The target was a transcriptional regulator of the MarR family, from Atopobiaceae. The site on it was mostly helical, with polar and charged side chains lying beside hydrophobic patches and short loops.

Target sequence: MDVLYRESDKLYYELARNCGLSETAYWILYAIEVSGGSITQRQIASNFSYSKQTVNSALKTLEARGLVELDYVEGSRRSKLVSLTPGGRAFSDERIRPAIAAEDRAFTSLAPEERLELLRLVSAYTEAIDRELAKLREGECDR

The binder was an antibody Fv, and we began from this design: VH: EVQLVQSGAEVKKPGASVKVSCKASGYTFTDYAIYWVRQAPGQGLEWIGEIIPVDGFTNFNEKFKSRATLTVDTSTSTAYLELSSLRSEDTAVYYCARMGKDIYWGQGTLVTVSS VL: DIQMTQSPSSLSASVGDRVTITCKASQNISYSLAWFQQKPGKAPKGLIRSTSKLESGVPSRFSGSGSGTDFTLTISSLQPEDFATYYCQQFWNIPYTFGQGTKVEIK

Co-folded model of the target and the binder:
């Protein structure tokens, strides 16, 4: 299982680098696309377990390239909404959406019952490993 | 005030290496990418590569990829460019720049390669 | 590599003139273009990013326009401090290439 995660990460790292992006910047653009065109900075940090600094750095890179824009969420100057610019949409259509489509084709190449079983097993394993690692954190850190 | 202060001029022989430093101040160093650009005497600008200090991600102009190394020291807010196997055509002013909504440049470092 | 070609290579103009510099990309780069100013012996200074967005502190006499392959920097009323060389740079694909520069001389 751990080897599969490392192999998957390597594939996505190479895909992002071929787009001239850090892995974090790639996943931000990916997240915007799958969220229907916008996502908050807080959601990015939470959904990917990225530090605030990592998200800030990637967003500033994307903003400097003219690919995203940041707007304040209504009523908050600290919670920013991230969305694609016209240039970002063009970039995503060329570089991000094809990858999402390839992932969809890979998943649907499995039989429907295999898709359900894969999701069930991955979820079960993820919950089990989270519980076991939580024991180490509590016993190891006391903080 | 954002500042990028680069190391002093260097004179090198062909085949040697040079390491240029770029010390940043006036902002959170790990929030912004650093670009490296060079300019040969009387010539235009050439992009060398970039580094993102928070995770060390680098990207390079293929022309320099085999000879250039980009690093950061976050404890001193300093970025480094090392260029190896120097040739006379590497004689140039080397700039660092902090990329963002506004772009800030270092003052430049002249590297002279002569036999 | 994406080639960026500026026109003209140099020009002379009087204070108060409207100056237009063009930058042409060898392929579609959407809006991923920035403009820089460089005075003799100095580092470049950012003027415009994403084709038309002025950087902080840049005078409003500077403006940028275009998309795709054809881009323009305009200085609406040239000032003595605008004597410099101007560069465009694309940010669509690495390497992020620059134009060859346009030298603006004040009469």
């Amino acid at each position: 299982m751990d080897v599969l995660y490392r192999e998957s990460d390597k594939l996505y790292y190479e895909l992002a680098r071929n787009c001239g992006l850090s892995e974090t910047a790639y996943w931000i653009l990916y997240a915007i696309e799958v969220s229907g065109g916008s996502i908050t900075q807080r959601q990015i940090a939470s959904n990917f377990s990225y530090s605030k600094q990592t998200v800030n750095s990637a967003l500033k890179t994307l903003e400097a390239r003219g690919l995203v824009e940041l707007d304040y969420v209504e009523g908050s100057r600290r919670s920013k909404l991230v969305s694609l610019t016209p240039g970002g949409r063009a970039f995503s259509d060329e570089r991000i959406r094809p990858a999402i489509a390839a992932e969809d084709r890979a998943f649907t190449s499995l039989a429907p019952e295999e898709r359900l079983e894969l999701l069930r097993l991955v979820s079960a394993y993820t919950e089990a490993i989270d519980r076991e690692l939580a024991k180490l954190r509590e016993g190891e850190c006391d903080r | 005030e954002v500042q990028l202060v680069q190391s002093g001029a260097e004179v090198k022989k062909p085949g040697a290496s040079v390491k240029v430093s770029c010390k940043a101040s006036g902002y959170t160093f790990t929030d912004y990418a650093i670009y490296w650009v060079r300019q040969a005497p009387g010539q235009g600008l050439e992009w060398i590569g970039e580094i993102i200090p928070v995770d060390g991600f680098t990207n390079f102009n293929e022309k320099f990829k085999s000879r250039a190394t980009l690093t950061v020291d976050t404890s001193t807010s300093t970025a480094y460019l090392e260029l190896s196997s120097l040739r006379s055509e590497d004689t140039a002013v080397y700039y660092c720049a902090r990329m963002g909504k506004d772009i800030y440049w270092g003052q430049g470092t002249l590297v002279t390669v002569s036999s | 590599d994406i080639q960026m070609t500026q026109s003209p290579s140099s020009l002379s103009a009087s204070v108060g003139d409207r100056v237009t510099i063009t930058c042409k990309a060898s392929q579609n780069i959407s809006y991923s273009l920035a403009w820089f100013q460089q005075k003799p012996g100095k580092a470049p200074k950012g003027l415009i990013r994403s084709t038309s967005k002025l950087e902080s502190g840049v005078p409003s006499r500077f403006s940028g326009s275009g998309s795709g392959t054809d881009f323009t920097l305009t200085i609406s009323s040239l000032q003595p401090e605008d004597f410099a060389t101007y560069y465009c740079q694309q940010f669509w694909n690495i390497p992020y290439t620059f134009g060859q520069g346009t030298k603006v001389e004040i009469k």

Binder residues are marked HC for heavy chain or LC for light chain, numbered sequentially along each, and unmarked residues belong to the target. Every structure and outcome here came from computational prediction, with nothing measured. Each variant was built on, and compared with, the best so far, which we will call the working design.

## Variant 1: LC position 32

We start with LC Ser32 to Ala, which sharply decreased predicted affinity. The serine, in CDR-L1, had only grazed Arg65 and Leu67, and with alanine the complex could not be placed reliably. Perhaps a lone methyl group offered too little, either as a polar partner or as filling. The starting design stayed.

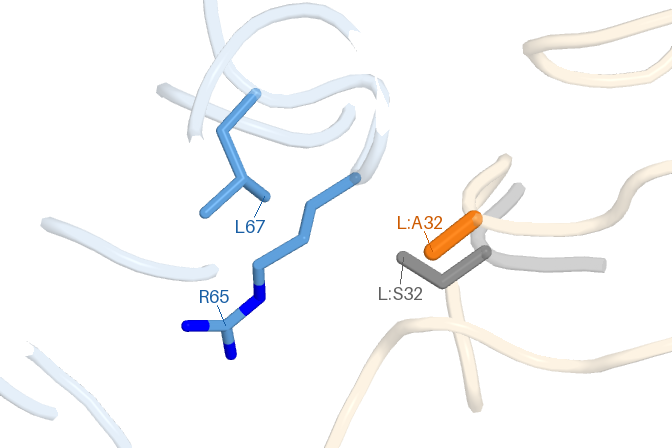
LC Ser32 to Ala is shown near target Arg65 and Leu67, with the old side chain gray, the new one orange and target residues blue. Each close-up shows one of several predicted models, with close polar atoms joined by dashes; the description keeps to bonds found in a majority of the models.

## Variant 2: HC positions 52 and 99

Together, HC Ile52 to Asp and HC Met99 to Leu were predicted to be harmless. In CDR-H2, an isoleucine that skimmed Ser22, Ser57 and Thr61 became an aspartate hydrogen-bonded to Ser57. In CDR-H3, the leucine met Ala64, where methionine had made no lasting contact. HC Asp31 also gained a hydrogen bond to Asn56. These additions brought no clear benefit, and neither mutation was kept.

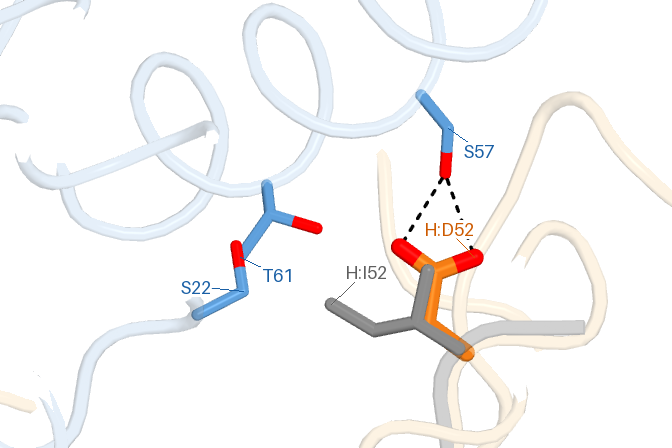
HC Ile52 to Asp is shown with target Ser22, Ser57 and Thr61.

## Variant 3: HC position 58 and LC position 49

Predicted affinity decreased with HC Thr58 to Lys and LC Arg49 to Tyr. HC position 58, in CDR-H2, had no steady hold on the target either way, and the framework residue at LC position 49 only brushed Glu63 before and after. LC Ser32 gained a hydrogen bond to the Arg65 backbone, and LC Phe91 settled against that arginine. The contacts did not explain the decline, and the pair was dropped.

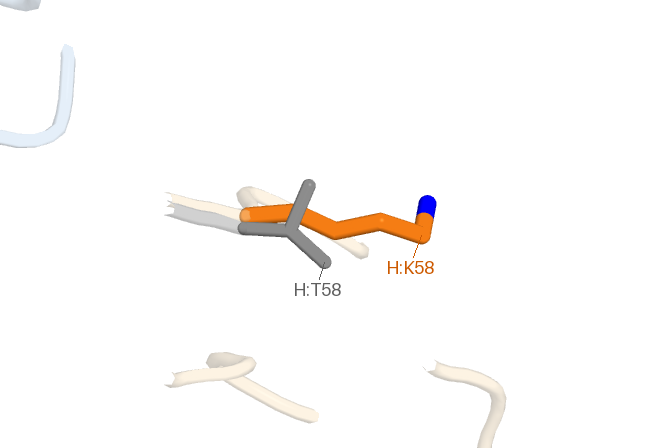
HC Thr58 to Lys is shown, with no target residue close enough to draw.

## Variant 4: HC position 52 and LC position 49

Combining HC Ile52 to Asp with LC Arg49 to Tyr increased predicted affinity. The aspartate again bonded to Ser57, a natural match of carboxylate and hydroxyl, while the tyrosine remained marginal to Glu63. HC Met99 now lay against Thr61 and Arg65, and LC Ser32 bonded to the Arg65 backbone, although HC Val54 lost Ser57. Each mutation had appeared before with a different partner and no gain, so neither could take sole credit. This became the working design.

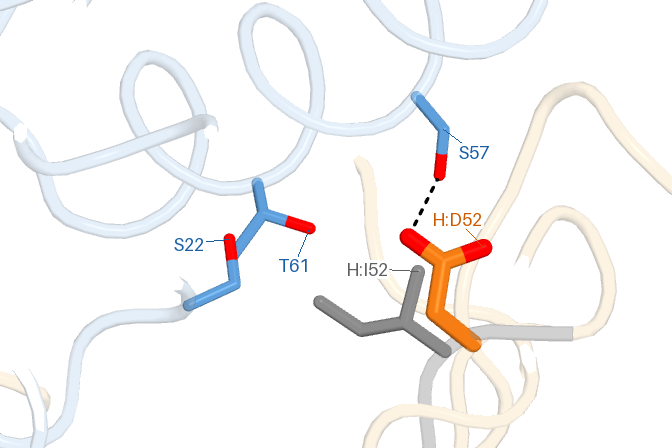
HC Ile52 to Asp is drawn beside target Ser22, Ser57 and Thr61.

## Variant 5: LC positions 31 and 92

LC Tyr31 to Lys with LC Trp92 to Val was predicted to be severely damaging. The CDR-L1 tyrosine had rested on Pro86. The CDR-L3 tryptophan had covered Ala90 and Phe91, while its backbone bonded to Arg65. No dependable binding geometry emerged afterward, plausibly because this hydrophobic patch had lost its broad aromatic cover. Both mutations were discarded.

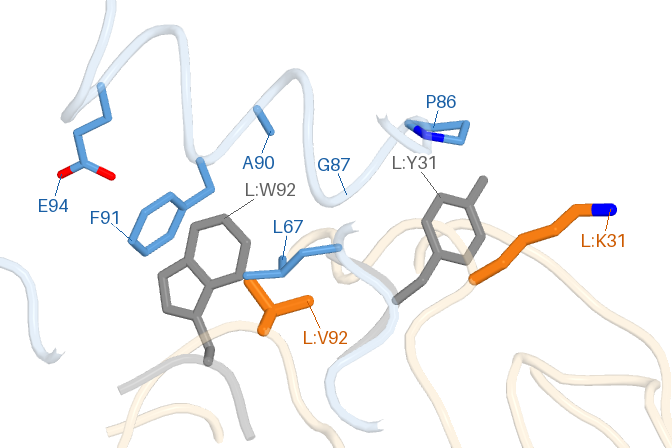
LC Trp92 to Val and LC Tyr31 to Lys are shown with target Leu67, Pro86, Gly87, Ala90, Phe91 and Glu94.

## Variant 6: HC positions 31 and 100

HC Asp31 to Gly and HC Gly100 to Pro brought a large decrease in predicted affinity. The CDR-H1 aspartate had lightly touched Gln53, Asn56, Ser57 and Lys60, and the CDR-H3 glycine had skirted Lys60 and Ala64. The variant's placement was uncertain. Glycine loosens a backbone and proline restricts it, so either might have reshaped its loop. We left both behind.

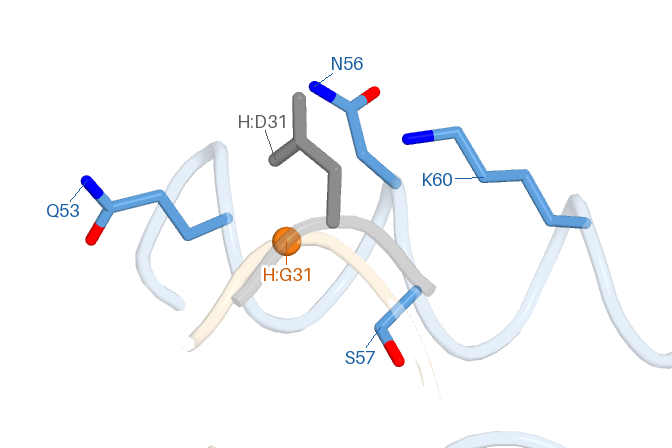
HC Asp31 to Gly is shown with target Gln53, Asn56, Ser57 and Lys60.

## Variant 7: HC position 56 and LC position 93

The pairing of HC Gly56 to Leu and LC Asn93 to Asp was predicted to be advantageous. HC position 56, in CDR-H2, made no stable target contact in either form. In CDR-L3, the asparagine had been only loosely near Cys19 and Arg95 in the working design, whereas aspartate formed a salt bridge with Arg95. That charge pairing was the likelier explanation, though it was never tested alone. Both were carried forward.

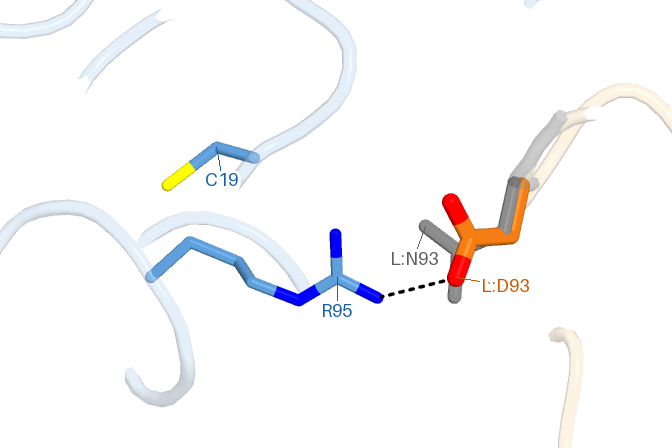
LC Asn93 to Asp is shown with target Cys19 and Arg95.

## Variant 8: HC position 57

With HC Phe57 to Thr, predicted affinity decreased steeply. The CDR-H2 ring had spanned Arg17, Leu21 and Ser22, but threonine reached only Ser22. HC Asn59 also lost its hydrogen bond to the Gly20 backbone, although LC Ile94 gained contact with Gly20. A short side chain apparently could not replace the ring's surface, so phenylalanine stayed.

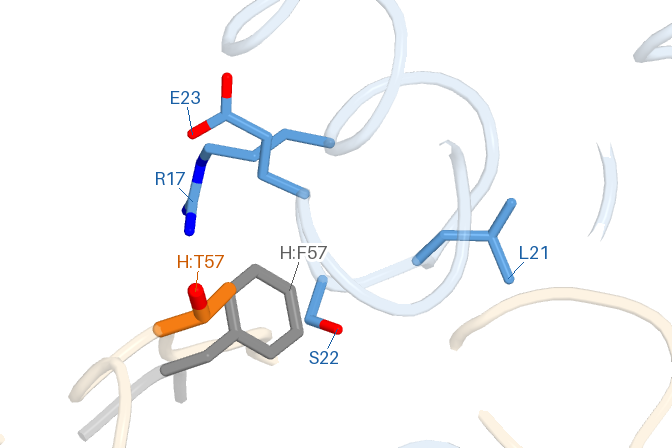
HC Phe57 to Thr is shown with target Arg17, Leu21, Ser22 and Glu23.

## Variant 9: HC position 32 and LC position 50

HC Tyr32 to Phe alongside LC Ser50 to Arg was predicted to be very harmful. The CDR-H1 tyrosine had leaned on Lys60, and the CDR-L2 serine had sat at the edge of Gly66. The model found no convincing arrangement for the variant. The missing hydroxyl or the bulky new positive charge could have been responsible, and neither mutation was retained.

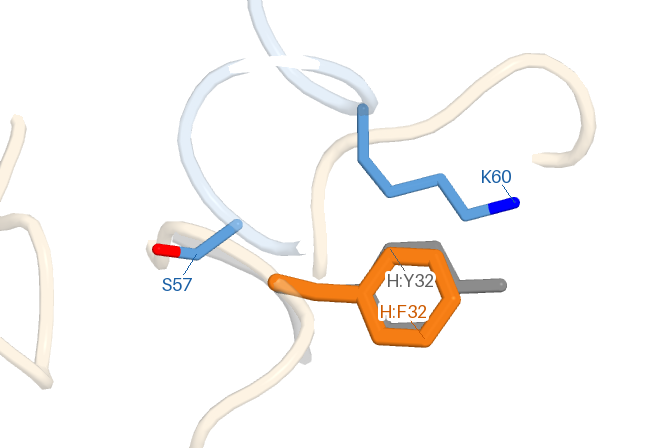
HC Tyr32 to Phe is shown with target Ser57 and Lys60, with the variant laid onto the earlier design's pose.

## Variant 10: LC position 32

On its own, LC Ser32 to Val was predicted to be helpful. It traded the serine's hydrogen bond to the Arg65 backbone for close contact with Leu67 and Gly87. HC Thr30 gained a hydrogen bond to Gln53 and HC Asn59 nestled against Gly20, while HC Met99 slipped off Arg65. Valine's branched side chain probably filled a hydrophobic space that alanine, tried in the starting design, was too small for. It joined the working design.

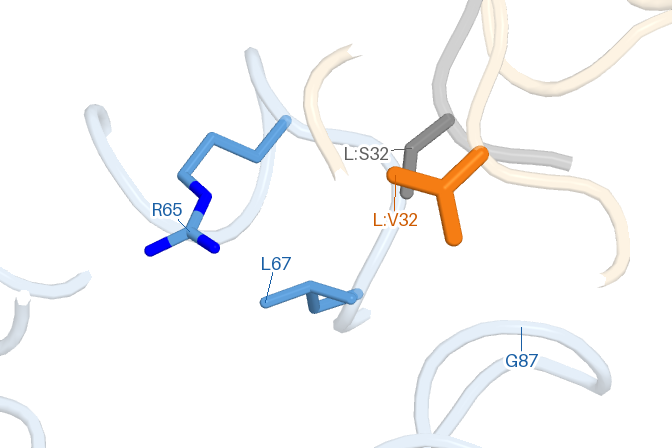
LC Ser32 to Val is shown with target Arg65, Leu67 and Gly87.

## Variant 11: HC position 57 and LC position 96

A large decrease in predicted affinity followed HC Phe57 to Met with LC Tyr96 to Glu. The phenylalanine had covered Leu21 and Ser22, and the CDR-L3 tyrosine had both lain against Arg65 and hydrogen-bonded to it. Glutamate might in principle pair with arginine, but no trustworthy complex was obtained. Either lost ring could have mattered, and the working design stood.

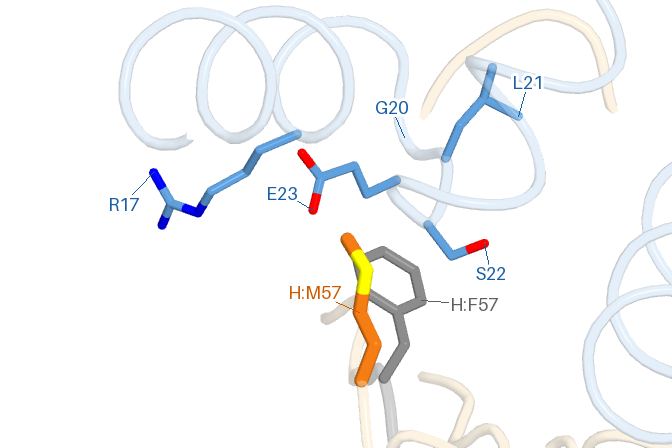
HC Phe57 to Met is shown with target Arg17, Gly20, Leu21, Ser22 and Glu23.

## Variant 12: LC positions 50 and 96

LC Ser50 to Leu plus LC Tyr96 to Ile was predicted to be highly damaging. Leucine pressed on Gly66 more fully than serine had, but isoleucine kept none of the tyrosine's grip on Arg65. LC Val32 also lost Leu67 and Gly87, and LC Lys53 lost its salt bridge with Glu69. This suggested a wider disturbance of the light chain's fit, and the pair was set aside.

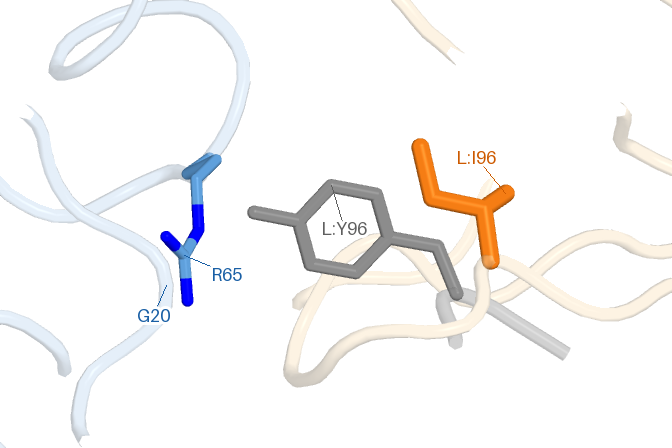
LC Tyr96 to Ile is shown with target Gly20 and Arg65.

## Variant 13: HC position 32

HC Tyr32 to His was predicted to be tolerated, leaving things about level. Histidine lay against Lys60 as tyrosine had, though HC Asn59 no longer nestled against Gly20. A smaller polar ring seemed sufficient here, but with no clear gain, tyrosine remained.

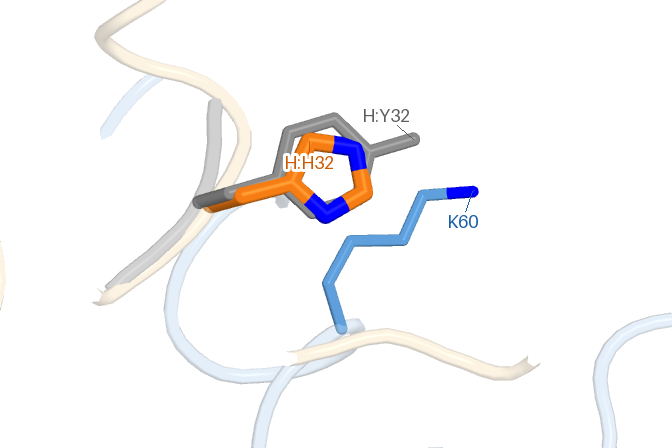
HC Tyr32 to His is shown with target Lys60.

## Variant 14: HC position 57

HC Phe57 to Asn decreased predicted affinity. Like threonine, asparagine kept Ser22 but lost Leu21, and HC Asn59 again loosened its hold on Gly20. This also pointed to a need for broad hydrophobic surface, and the mutation was not adopted.

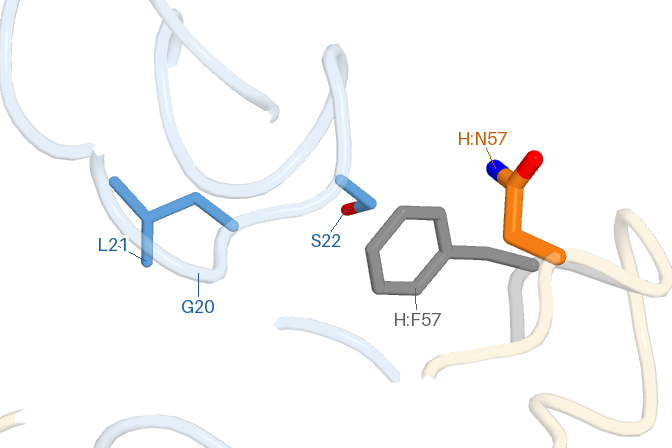
HC Phe57 to Asn is shown with target Gly20, Leu21 and Ser22.

## The resulting design

The best design overall was variant 10, carrying HC Ile52 to Asp, HC Gly56 to Leu, LC Ser32 to Val, LC Arg49 to Tyr and LC Asn93 to Asp. Its interface was modelled confidently, and its predicted affinity was far above the starting design's.

Final sequence: VH: EVQLVQSGAEVKKPGASVKVSCKASGYTFTDYAIYWVRQAPGQGLEWIGEIDPVDLFTNFNEKFKSRATLTVDTSTSTAYLELSSLRSEDTAVYYCARMGKDIYWGQGTLVTVSS VL: DIQMTQSPSSLSASVGDRVTITCKASQNISYVLAWFQQKPGKAPKGLIYSTSKLESGVPSRFSGSGSGTDFTLTISSLQPEDFATYYCQQFWDIPYTFGQGTKVEIK

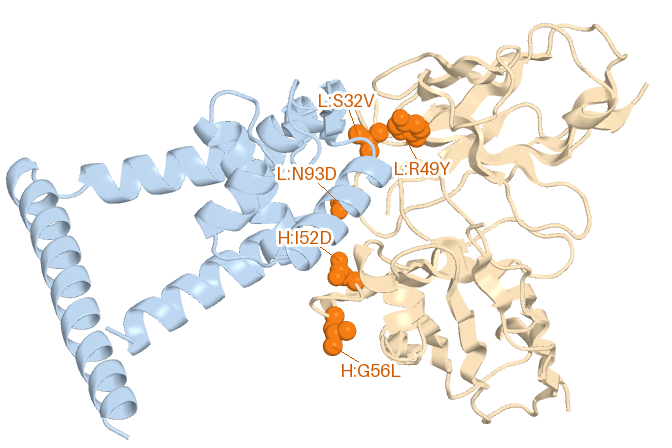
The whole final complex is shown with the target pale blue, the binder pale orange and side chains that differ from the start as orange spheres.

So what did this target want? The predictions favored aromatic cover, with HC Phe57 over Leu21 and Ser22, LC Tyr31 on Pro86, and LC Trp92 over Ala90 and Phe91. Arg65 was a hub, held by LC Tyr96 and the backbones of LC Phe91 and LC Trp92. A compact branched hydrophobe at LC position 32 suited Leu67 and Gly87, while Lys60 accepted tyrosine or histidine at HC position 32. Aspartates at HC position 52 and LC position 93 complemented Ser57 and Arg95, although each was adopted alongside another mutation.

The predictions argued against alanine at LC position 32 and small polar residues at HC position 57. With less certainty, since these mutations came in pairs, they also disfavored removing the light chain's interface aromatics, enlarging LC Ser50, or putting glycine at HC position 31 and proline at HC position 100.